Side-chain choices in a minibinder against an NlpC/P60 domain

The target is an NlpC/P60 domain-containing protein, represented by a sequence that may cover only one of its domains. Its binding site combines aromatic and aliphatic side chains from helices and strands with several loops that carry charged residues.

The target sequence is: MTSDDVNRYIGLAWQFGARGPGAYDCWGLLRECREHYFGGGIPDTVFGEQARALYAEKMRTGGWEIVMQPEHGDGVLLRAGNDPHVGIYLDLDGGGVLHAMEGRGVIFSPMRALVTMGFSQPTFYRIHA

The starting binder, a 74-residue protein with three helices, is: SWEEEEVREFESIDIEGLSEKERAVNLVDVAIFIGFLSKEIYDLEKEGGEEAEEAIRRVEEIRRRASEVFRKLQ

Predicted starting complex, target first:
């Protein structure tokens, strides 16, 4: 995923539960980037038994691992409130997180900017396809 | 429902007994579960209808319970 690819997402709207193409929530953007640039690993959800099957197949069977050093395409859990905020780590511009924020839309935040935004303790996780 | 079973497992976590690594794993796990539930709600809202509205209320309550676990794990 290149800077040109990132620029296609910058400024798109945030919307609860949205998975694109015109709007994303934080999970929707992470899944979009994984599916199109990094081989997937975050299943989509549908109502009922399909949701159970997708969840069980990908997430309960060890679909990721905690990592101390982020790499291009890793998931990032950001801690800044009662609800989880997530994004994707990209090794662009010295490293940063592409994420969809309520009230801001899709932005790219260099690692240093995350601290000033109140995201001082990110957790990085490697998602397996 | 599987959502109810899953949130009950998260609610049963002995948070005081977790190592830092175990806490981080559980934070990511419950965050992913919350993301799954948000998509379910979004899809049900697009479907519409009485049955979908009943399911939304159920999933929203489960999501609220999962968010509380996330808060406690932080």
């Amino acid at each position: 995923m290149t800077s040109d690819d990132v620029n296609r997402y910058i400024g798109l709207a945030w919307q609860f539960g949205a998975r694109g193409p015109g709007a994303y929530d934080c999970w929707g953007l992470l899944r979009e980037c994984r599916e199109h640039y990094f081989g997937g690993g975050i299943p989509d959800t549908v109502f009922g038994e399909q949701a159970r099957a997708l969840y069980a197949e990908k997430m309960r069977t060890g679909g990721w691992e905690i990592v101390m050093q982020p790499e291009h395409g890793d998931g990032v859990l950001l801690r800044a409130g009662n609800d989880p905020h997530v994004g994707i780590y990209l090794d662009l511009d010295g490293g940063g997180v592409l994420h969809a924020m309520e009230g801001r839309g899709v932005i790219f935040s260099p690692m240093r900017a995350l601290v000033t935004m109140g995201f001082s303790q990110p957790t990085f996780y490697r998602i397996h396809a | 429902s599987w959502e109810e079973e899953e949130v009950r497992e998260f609610e049963s976590i002995d948070i005081e007994g977790l190592s830092e690594k175990e806490r981080a794993v559980n934070l990511v796990d419950v965050a992913i579960f919350i993301g799954f539930l948000s998509k379910e709600i979004y899809d049900l809202e697009k479907e519409g209808g009485e049955e979908a509205e009943e399911a939304i209320r159920r999933v929203e309550e489960i999501r609220r319970r999962a968010s509380e676990v996330f808060r406690k794990l932080q």

The binder's second helix meets target residues Trp27, Tyr55, Met59, Trp64 and Pro84. Its first helix lies against the target helix bearing Arg52 and Arg60, and its third follows the target loop from Gly81 to Pro84. All structures and outcomes here are predictions, with no experimental measurement of affinity behind them.

The first design puts isoleucine in place of Phe70, a third-helix residue that rests against the target's Leu77, Asp83 and Pro84. It ranks far worse than the start. Ile70 only grazes target Asn82 and Pro84, which suggests that a short, branched side chain cannot span the surface covered by the ring.

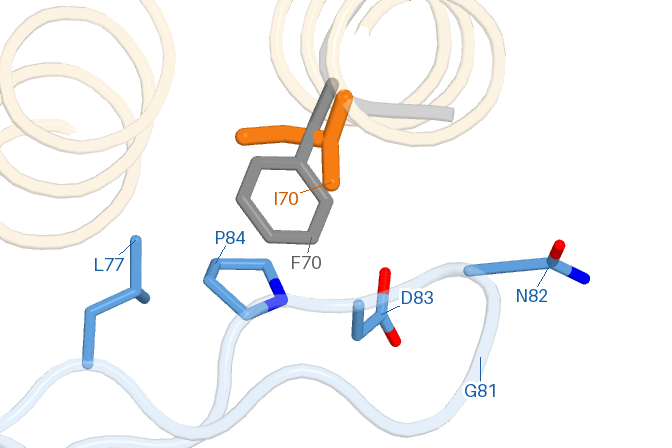
Isoleucine (orange) in place of Phe70 (gray), with target residues including Leu77, Asp83 and Pro84 in blue. The close-ups each come from a single predicted structure, whose polar contacts are dashed; some don't hold up in repeat predictions, and the text doesn't count them.

On the second helix, lysine is tried in place of Ser38, which touches the target's Phe16. Predicted affinity is essentially unchanged, and serine stays. Lys38 keeps that contact and forms a salt bridge with target Asp83, but the binder's Arg63 and Ser67 lose their bonds to the same aspartate, so gain and loss may cancel.

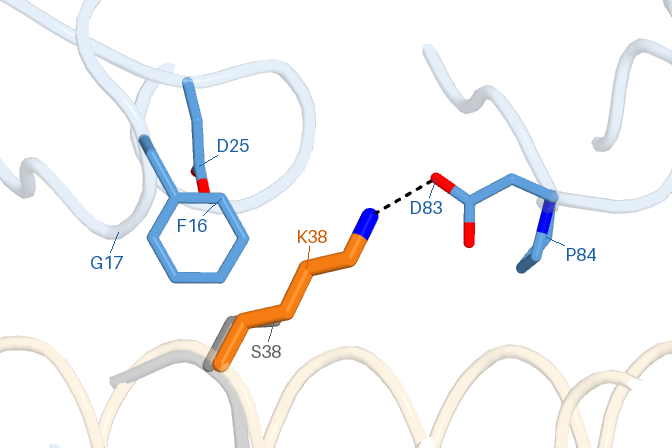
Lysine in place of Ser38, with target Phe16, Asp25 and Asp83.

Another design has leucine in place of Phe70, the residue that covers target Leu77, Asp83 and Pro84. The calculation strongly disfavors it. No reliable binding arrangement emerges, and together with the isoleucine result this implies that hydrophobicity alone is insufficient here.

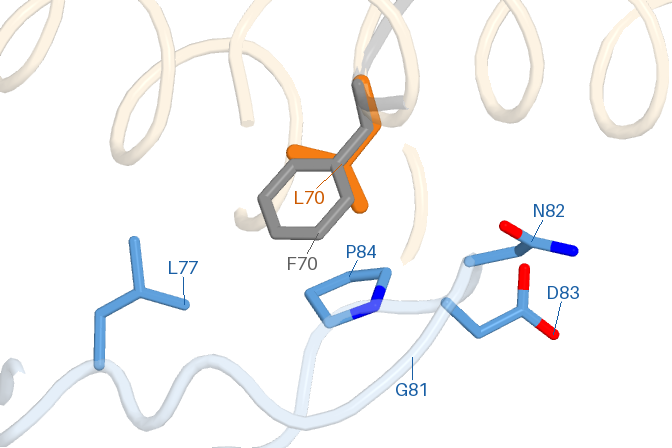
Leucine in place of Phe70, laid onto the earlier design's pose beside target Leu77, Asp83 and Pro84.

Three substitutions come together next: tyrosine in place of Phe36, leucine in place of Phe70 and serine in place of Gln74. Phe36 contacts the target's Thr45, Ala51 and Tyr55, Phe70 covers its Leu77 and Pro84, and Gln74 hydrogen-bonds to its Gly81 backbone. Predicted affinity decreases sharply. The complex cannot be modelled with confidence, and since Leu70 alone has that effect, the other substitutions cannot be judged.

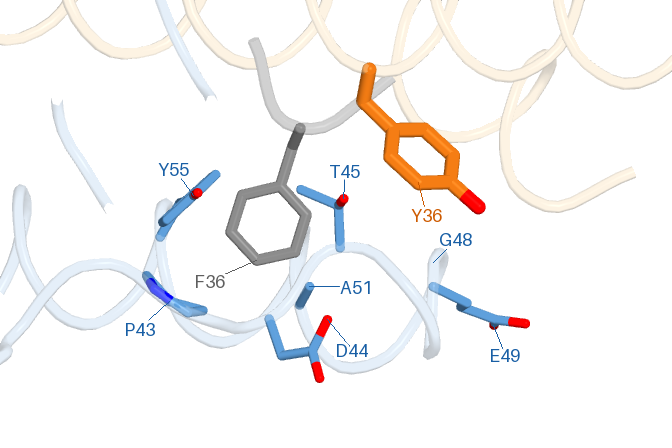
Tyrosine in place of Phe36, with target Thr45, Ala51 and Tyr55.

Tryptophan in place of Leu27 enlarges a second-helix residue that only brushes the target's Leu77 and Arg79. This design ranks far worse. Its placement on the target is uncertain, so contacts offer no explanation, though the rigid indole may be too bulky.

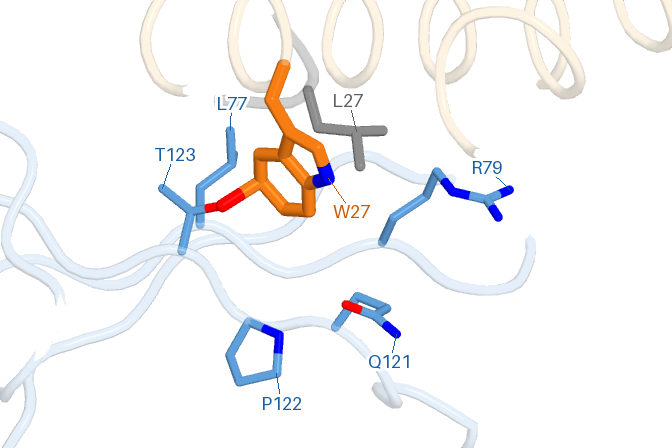
Tryptophan in place of Leu27, with target Leu77, Arg79 and Thr123.

Leucine in place of Ala55 alters a third-helix position that has no consistent contact with the target. The ranking hardly moves, and the starting sequence remains the best design so far. Leu55 reaches target Phe47, but this peripheral contact apparently adds little.

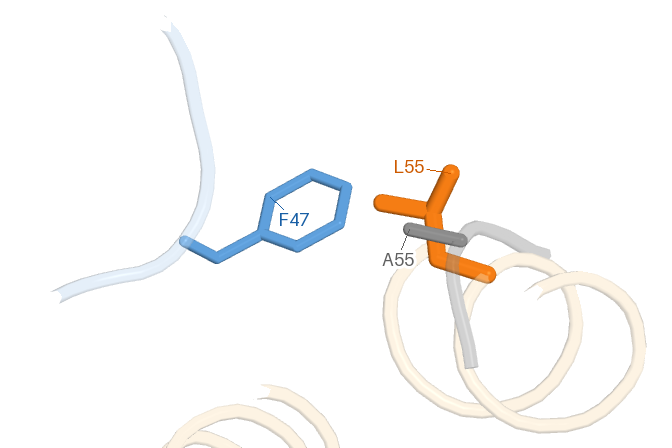
Leucine in place of Ala55, with target Phe47.

The next design carries tryptophan in place of Ala31, whose methyl group rests on the target's Pro84. It is predicted to bind far more weakly. No dependable model of the complex results, perhaps because the helix passes too close to the target here to admit a large ring.

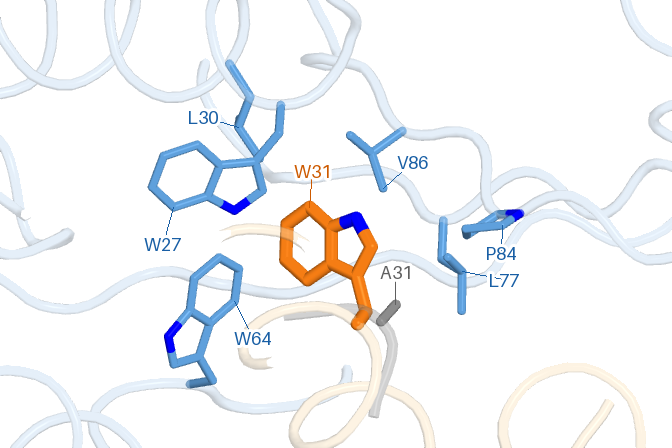
Tryptophan in place of Ala31, with target Trp27, Leu77, Pro84 and Val86.

Phenylalanine is then introduced in place of Ile32, which sits among the target's Trp27, Met59 and Trp64. Predicted affinity increases greatly, making this the best design so far, and Phe32 is carried forward. The ring lies against target Met59 and Tyr125. Elsewhere, binder Glu9 and Phe10 engage target Arg60 and binder Ile34 meets target Trp27, while binder Lys39 and Arg63 lose their salt bridges. The benefit may come from both a different fit in the hydrophobic pocket and a resettling of the surrounding interface.

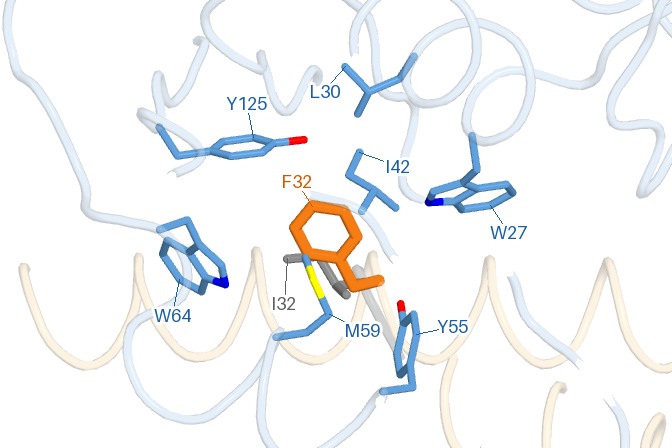
Phenylalanine in place of Ile32, with target Trp27, Met59, Trp64 and Tyr125.

Next door, phenylalanine is tried in place of Ala31, which touches target Pro84 and now hydrogen-bonds through its backbone to target Trp27. The design is strongly disfavored by the calculation. As with tryptophan, the binder finds no convincing placement, which supports the idea that this position has little room.

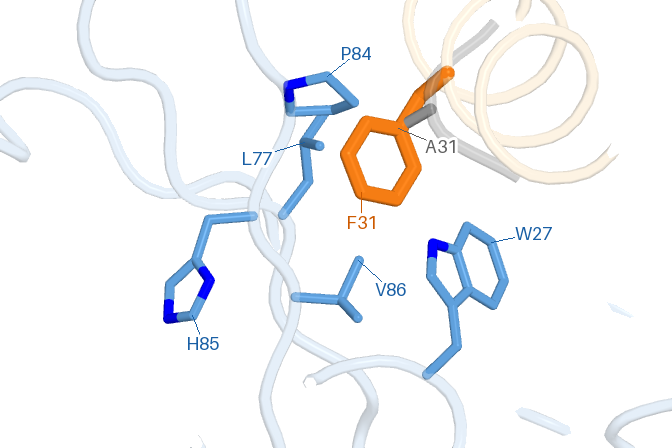
Phenylalanine in place of Ala31, with target Trp27, Pro84 and Val86.

A combined design places phenylalanine in place of both Asp29 and Gly35, with lysine in place of Gln74. Asp29 lies against target Arg60, the Gly35 backbone hydrogen-bonds to target Arg19, and Gln74 contacts target Arg79 and the Gly81 backbone. It ranks far worse than the best design so far. Phe29 meets target Tyr55, Ala56 and Met59, Phe35 meets target Cys26, Trp27, Pro84 and Val86, and Lys74 retains only the Arg79 contact. The whole binder shifts, suggesting that the new rings displace it, although no single substitution can be blamed.

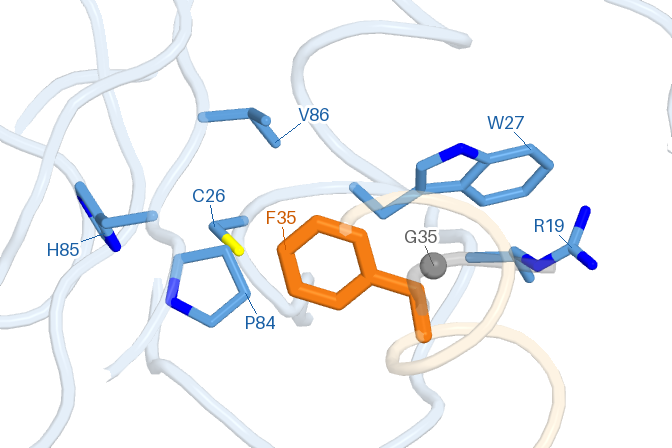
Phenylalanine in place of Gly35, with target Cys26, Trp27, Pro84 and Val86.

Lysine in place of Glu9, arginine in place of Tyr42 and proline in place of Arg63 change all three helices. The original residues respectively form a salt bridge with the target's Arg60, cover its Gly17 and Ala18, and touch its Phe16. Predicted affinity decreases. Arg42 keeps the tyrosine's contacts and adds hydrogen bonds to target Gln15 and the Phe16 backbone, but Lys9 and Pro63 make no lasting contact. The lost charge pair and a helix-disrupting proline may outweigh those additions.

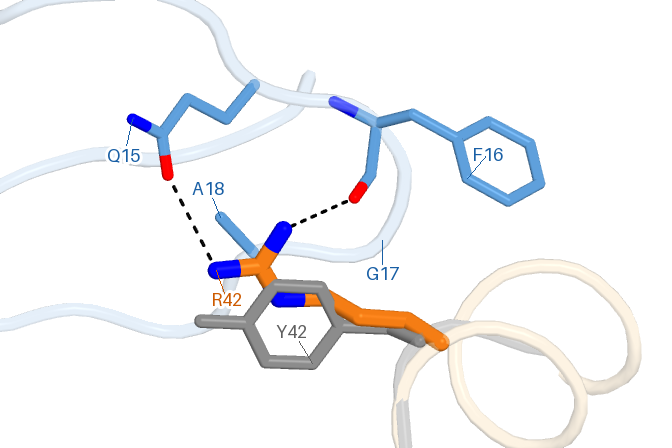
Arginine in place of Tyr42, with target Gln15, Phe16, Gly17 and Ala18.

Asparagine in place of Ser38 revisits a position beside target Phe16. The design ranks about the same, and serine is retained. Asn38 touches the same ring, and with lysine also neutral, the position seems tolerant of different polar side chains.

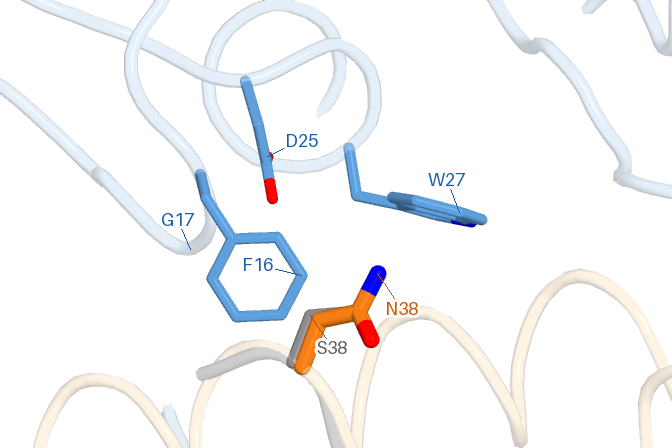
Asparagine in place of Ser38, with target Phe16, Asp25 and Trp27.

Another design combines glutamine in place of Phe10, tryptophan in place of Glu40 and leucine in place of Tyr42. Phe10 rests on target Arg60, Glu40 forms a salt bridge with target Arg52, and Tyr42 covers target Gly17 and Ala18. Binding is predicted to be much weaker. Gln10 disengages, Trp40 lies against Arg52 without pairing its charge, and Leu42 contacts target Phe16 and Gly17. Poorer interactions with the two arginines could be responsible, but the effects cannot be separated.

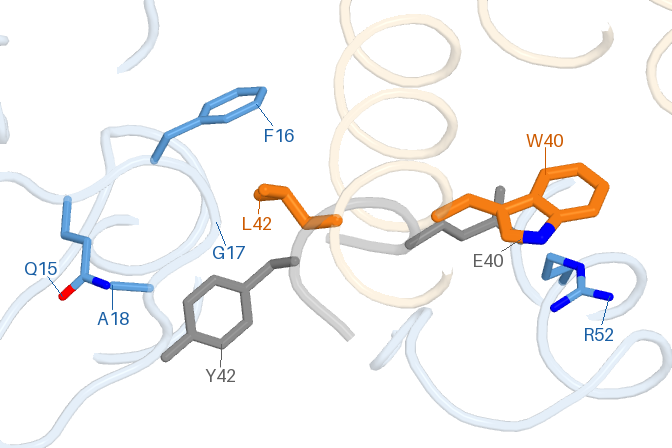
Leucine in place of Tyr42 and tryptophan in place of Glu40, with target Phe16, Gly17, Ala18 and Arg52.

Tryptophan in place of Phe32 enlarges the ring that meets target Met59 and Tyr125. Predicted affinity holds steady, so phenylalanine stays. Trp32 additionally reaches target Trp27, Leu30 and Ile42 and hydrogen-bonds to Tyr125. Losses elsewhere, including the salt bridge from binder Glu3 to target Arg52, may offset this fuller packing.

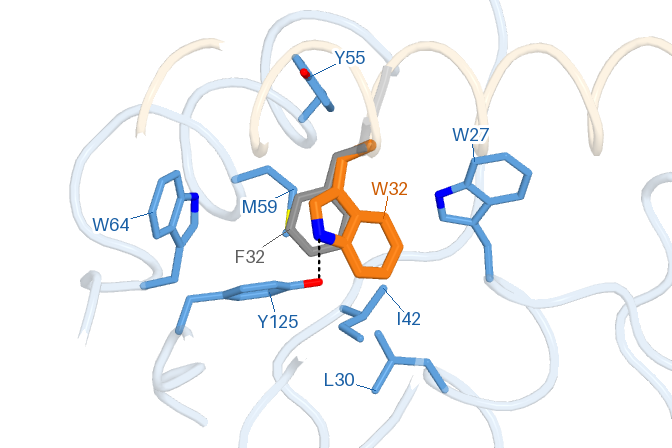
Tryptophan in place of Phe32, with target Trp27, Leu30, Ile42, Met59 and Tyr125.

The following design has methionine in place of both Leu27 and Phe32, and glutamate in place of Lys39. Leu27 skims target Leu77 and Arg79, Phe32 contacts target Met59 and Tyr125, and Lys39 lies against target Arg19. It ranks better, and all three substitutions are carried forward. Met27 settles on Arg79, while Met32 touches target Trp27, Met59, Trp64 and Tyr125. Glu39 contacts the target's Arg19 and Thr45, hydrogen-bonds to its Trp27 and forms a salt bridge with its Arg31, and binder Asp43 now pairs with Arg19. An acid plausibly suits this arginine-rich patch better than lysine does, though the flexible methionines may also contribute.

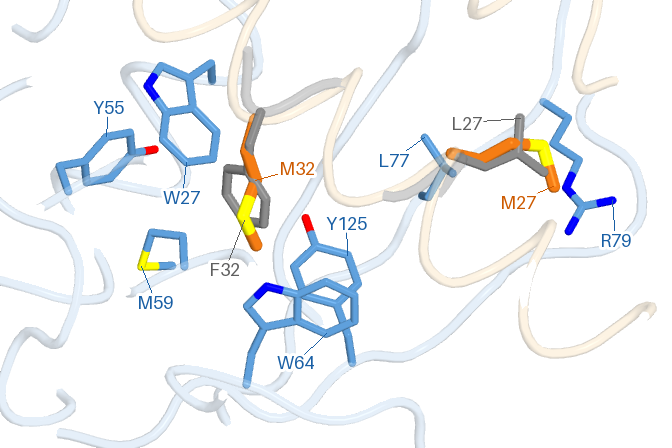
Methionine in place of Phe32 and of Leu27, with target Trp27, Met59, Trp64, Arg79 and Tyr125.

Isoleucine in place of Met32 is then paired with leucine in place of Glu40 and lysine in place of Arg71. Met32 occupies the hydrophobic pocket, Glu40 pairs with target Arg52, and Arg71 touches target Asn82. The calculation shows no clear preference, and none is retained. Ile32 loses only the contact with target Tyr125, Leu40 trades the salt bridge for contact with target Phe47, and Lys71 stays on Asn82. Either the changes compensate, or isoleucine is less of a handicap here than in the starting sequence.

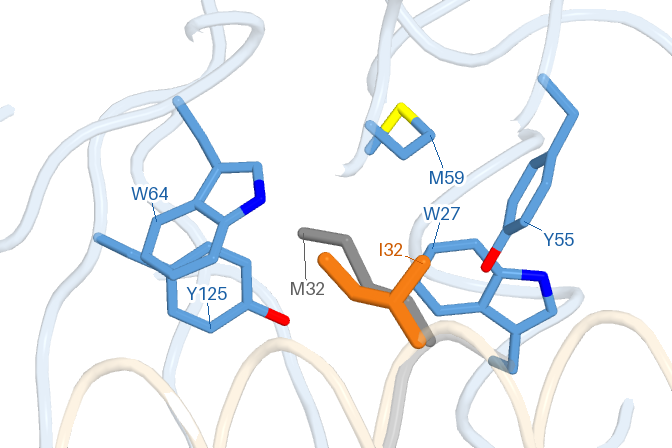
Isoleucine in place of Met32, with target Trp27, Met59, Trp64 and Tyr125.

A further design brings methionine in place of Asp29, phenylalanine in place of Met32 and leucine in place of Gly35. Asp29 contacts target Arg60, Met32 fills the pocket, and Gly35 just reaches target Trp27. It is predicted to bind more weakly. Met29 adds a contact with target Trp64, Phe32 keeps the methionine's partners, and Leu35 presses on target Trp27, Pro84 and Val86. Binder Glu39 gains a salt bridge to the target's Arg19 but loses its hydrogen bond to Trp27 and its packing against Arg31. Crowding by Leu35 is a possible cause, though it is not tested alone.

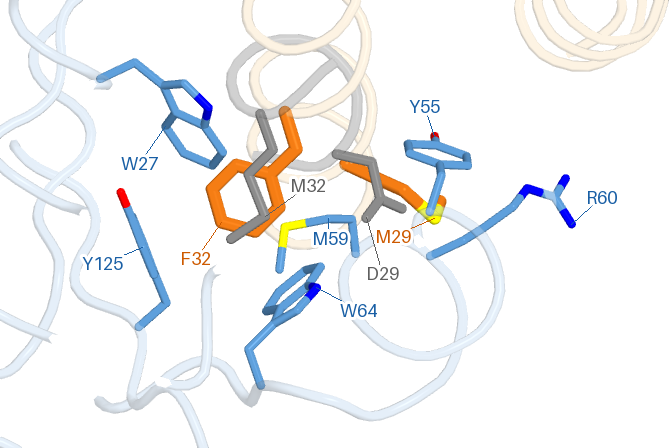
Phenylalanine in place of Met32 and methionine in place of Asp29, with target Trp27, Met59, Arg60 and Trp64.

The best design overall differs from the start by Met27, Met32 and Glu39. It ranks far better than the start, and its interface is modelled with confidence.

Its sequence is: SWEEEEVREFESIDIEGLSEKERAVNMVDVAMFIGFLSEEIYDLEKEGGEEAEEAIRRVEEIRRRASEVFRKLQ

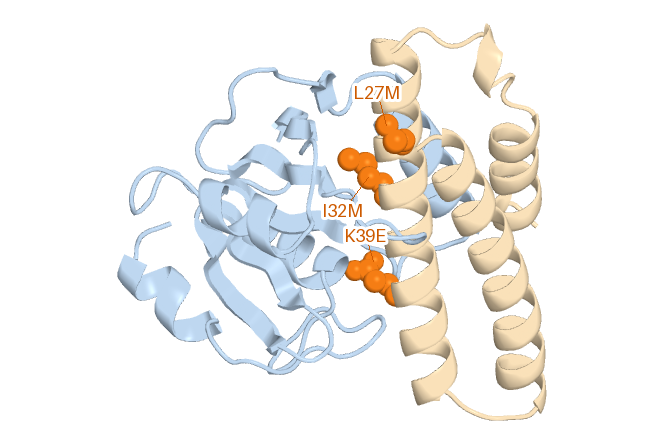
The final complex, with the target in pale blue, the binder in pale orange and the side chains that differ from the start as orange spheres.

The predictions favor a binder whose second helix carries most of the interface. Position 32 calls for a sizeable hydrophobic side chain in the pocket formed by target Trp27, Met59, Trp64 and Tyr125; methionine, phenylalanine and tryptophan all serve, while isoleucine keeps pace only in combination with other changes. Glutamate at position 39, facing target Arg19 and Arg31, is favored as part of a set with methionines at 27 and 32. On the third helix, phenylalanine at 70 is strongly preferred to leucine or isoleucine for covering target Leu77 and Pro84. The best design also keeps acidic partners for target Arg52 and Arg60, whereas the changes tried at binder positions 38 and 55 matter little. The calculations disfavor aromatic rings in place of Ala31 and tryptophan at binder position 27, and both designs that enlarge Gly35 rank worse, suggesting that positions 31 and 35 are best kept small.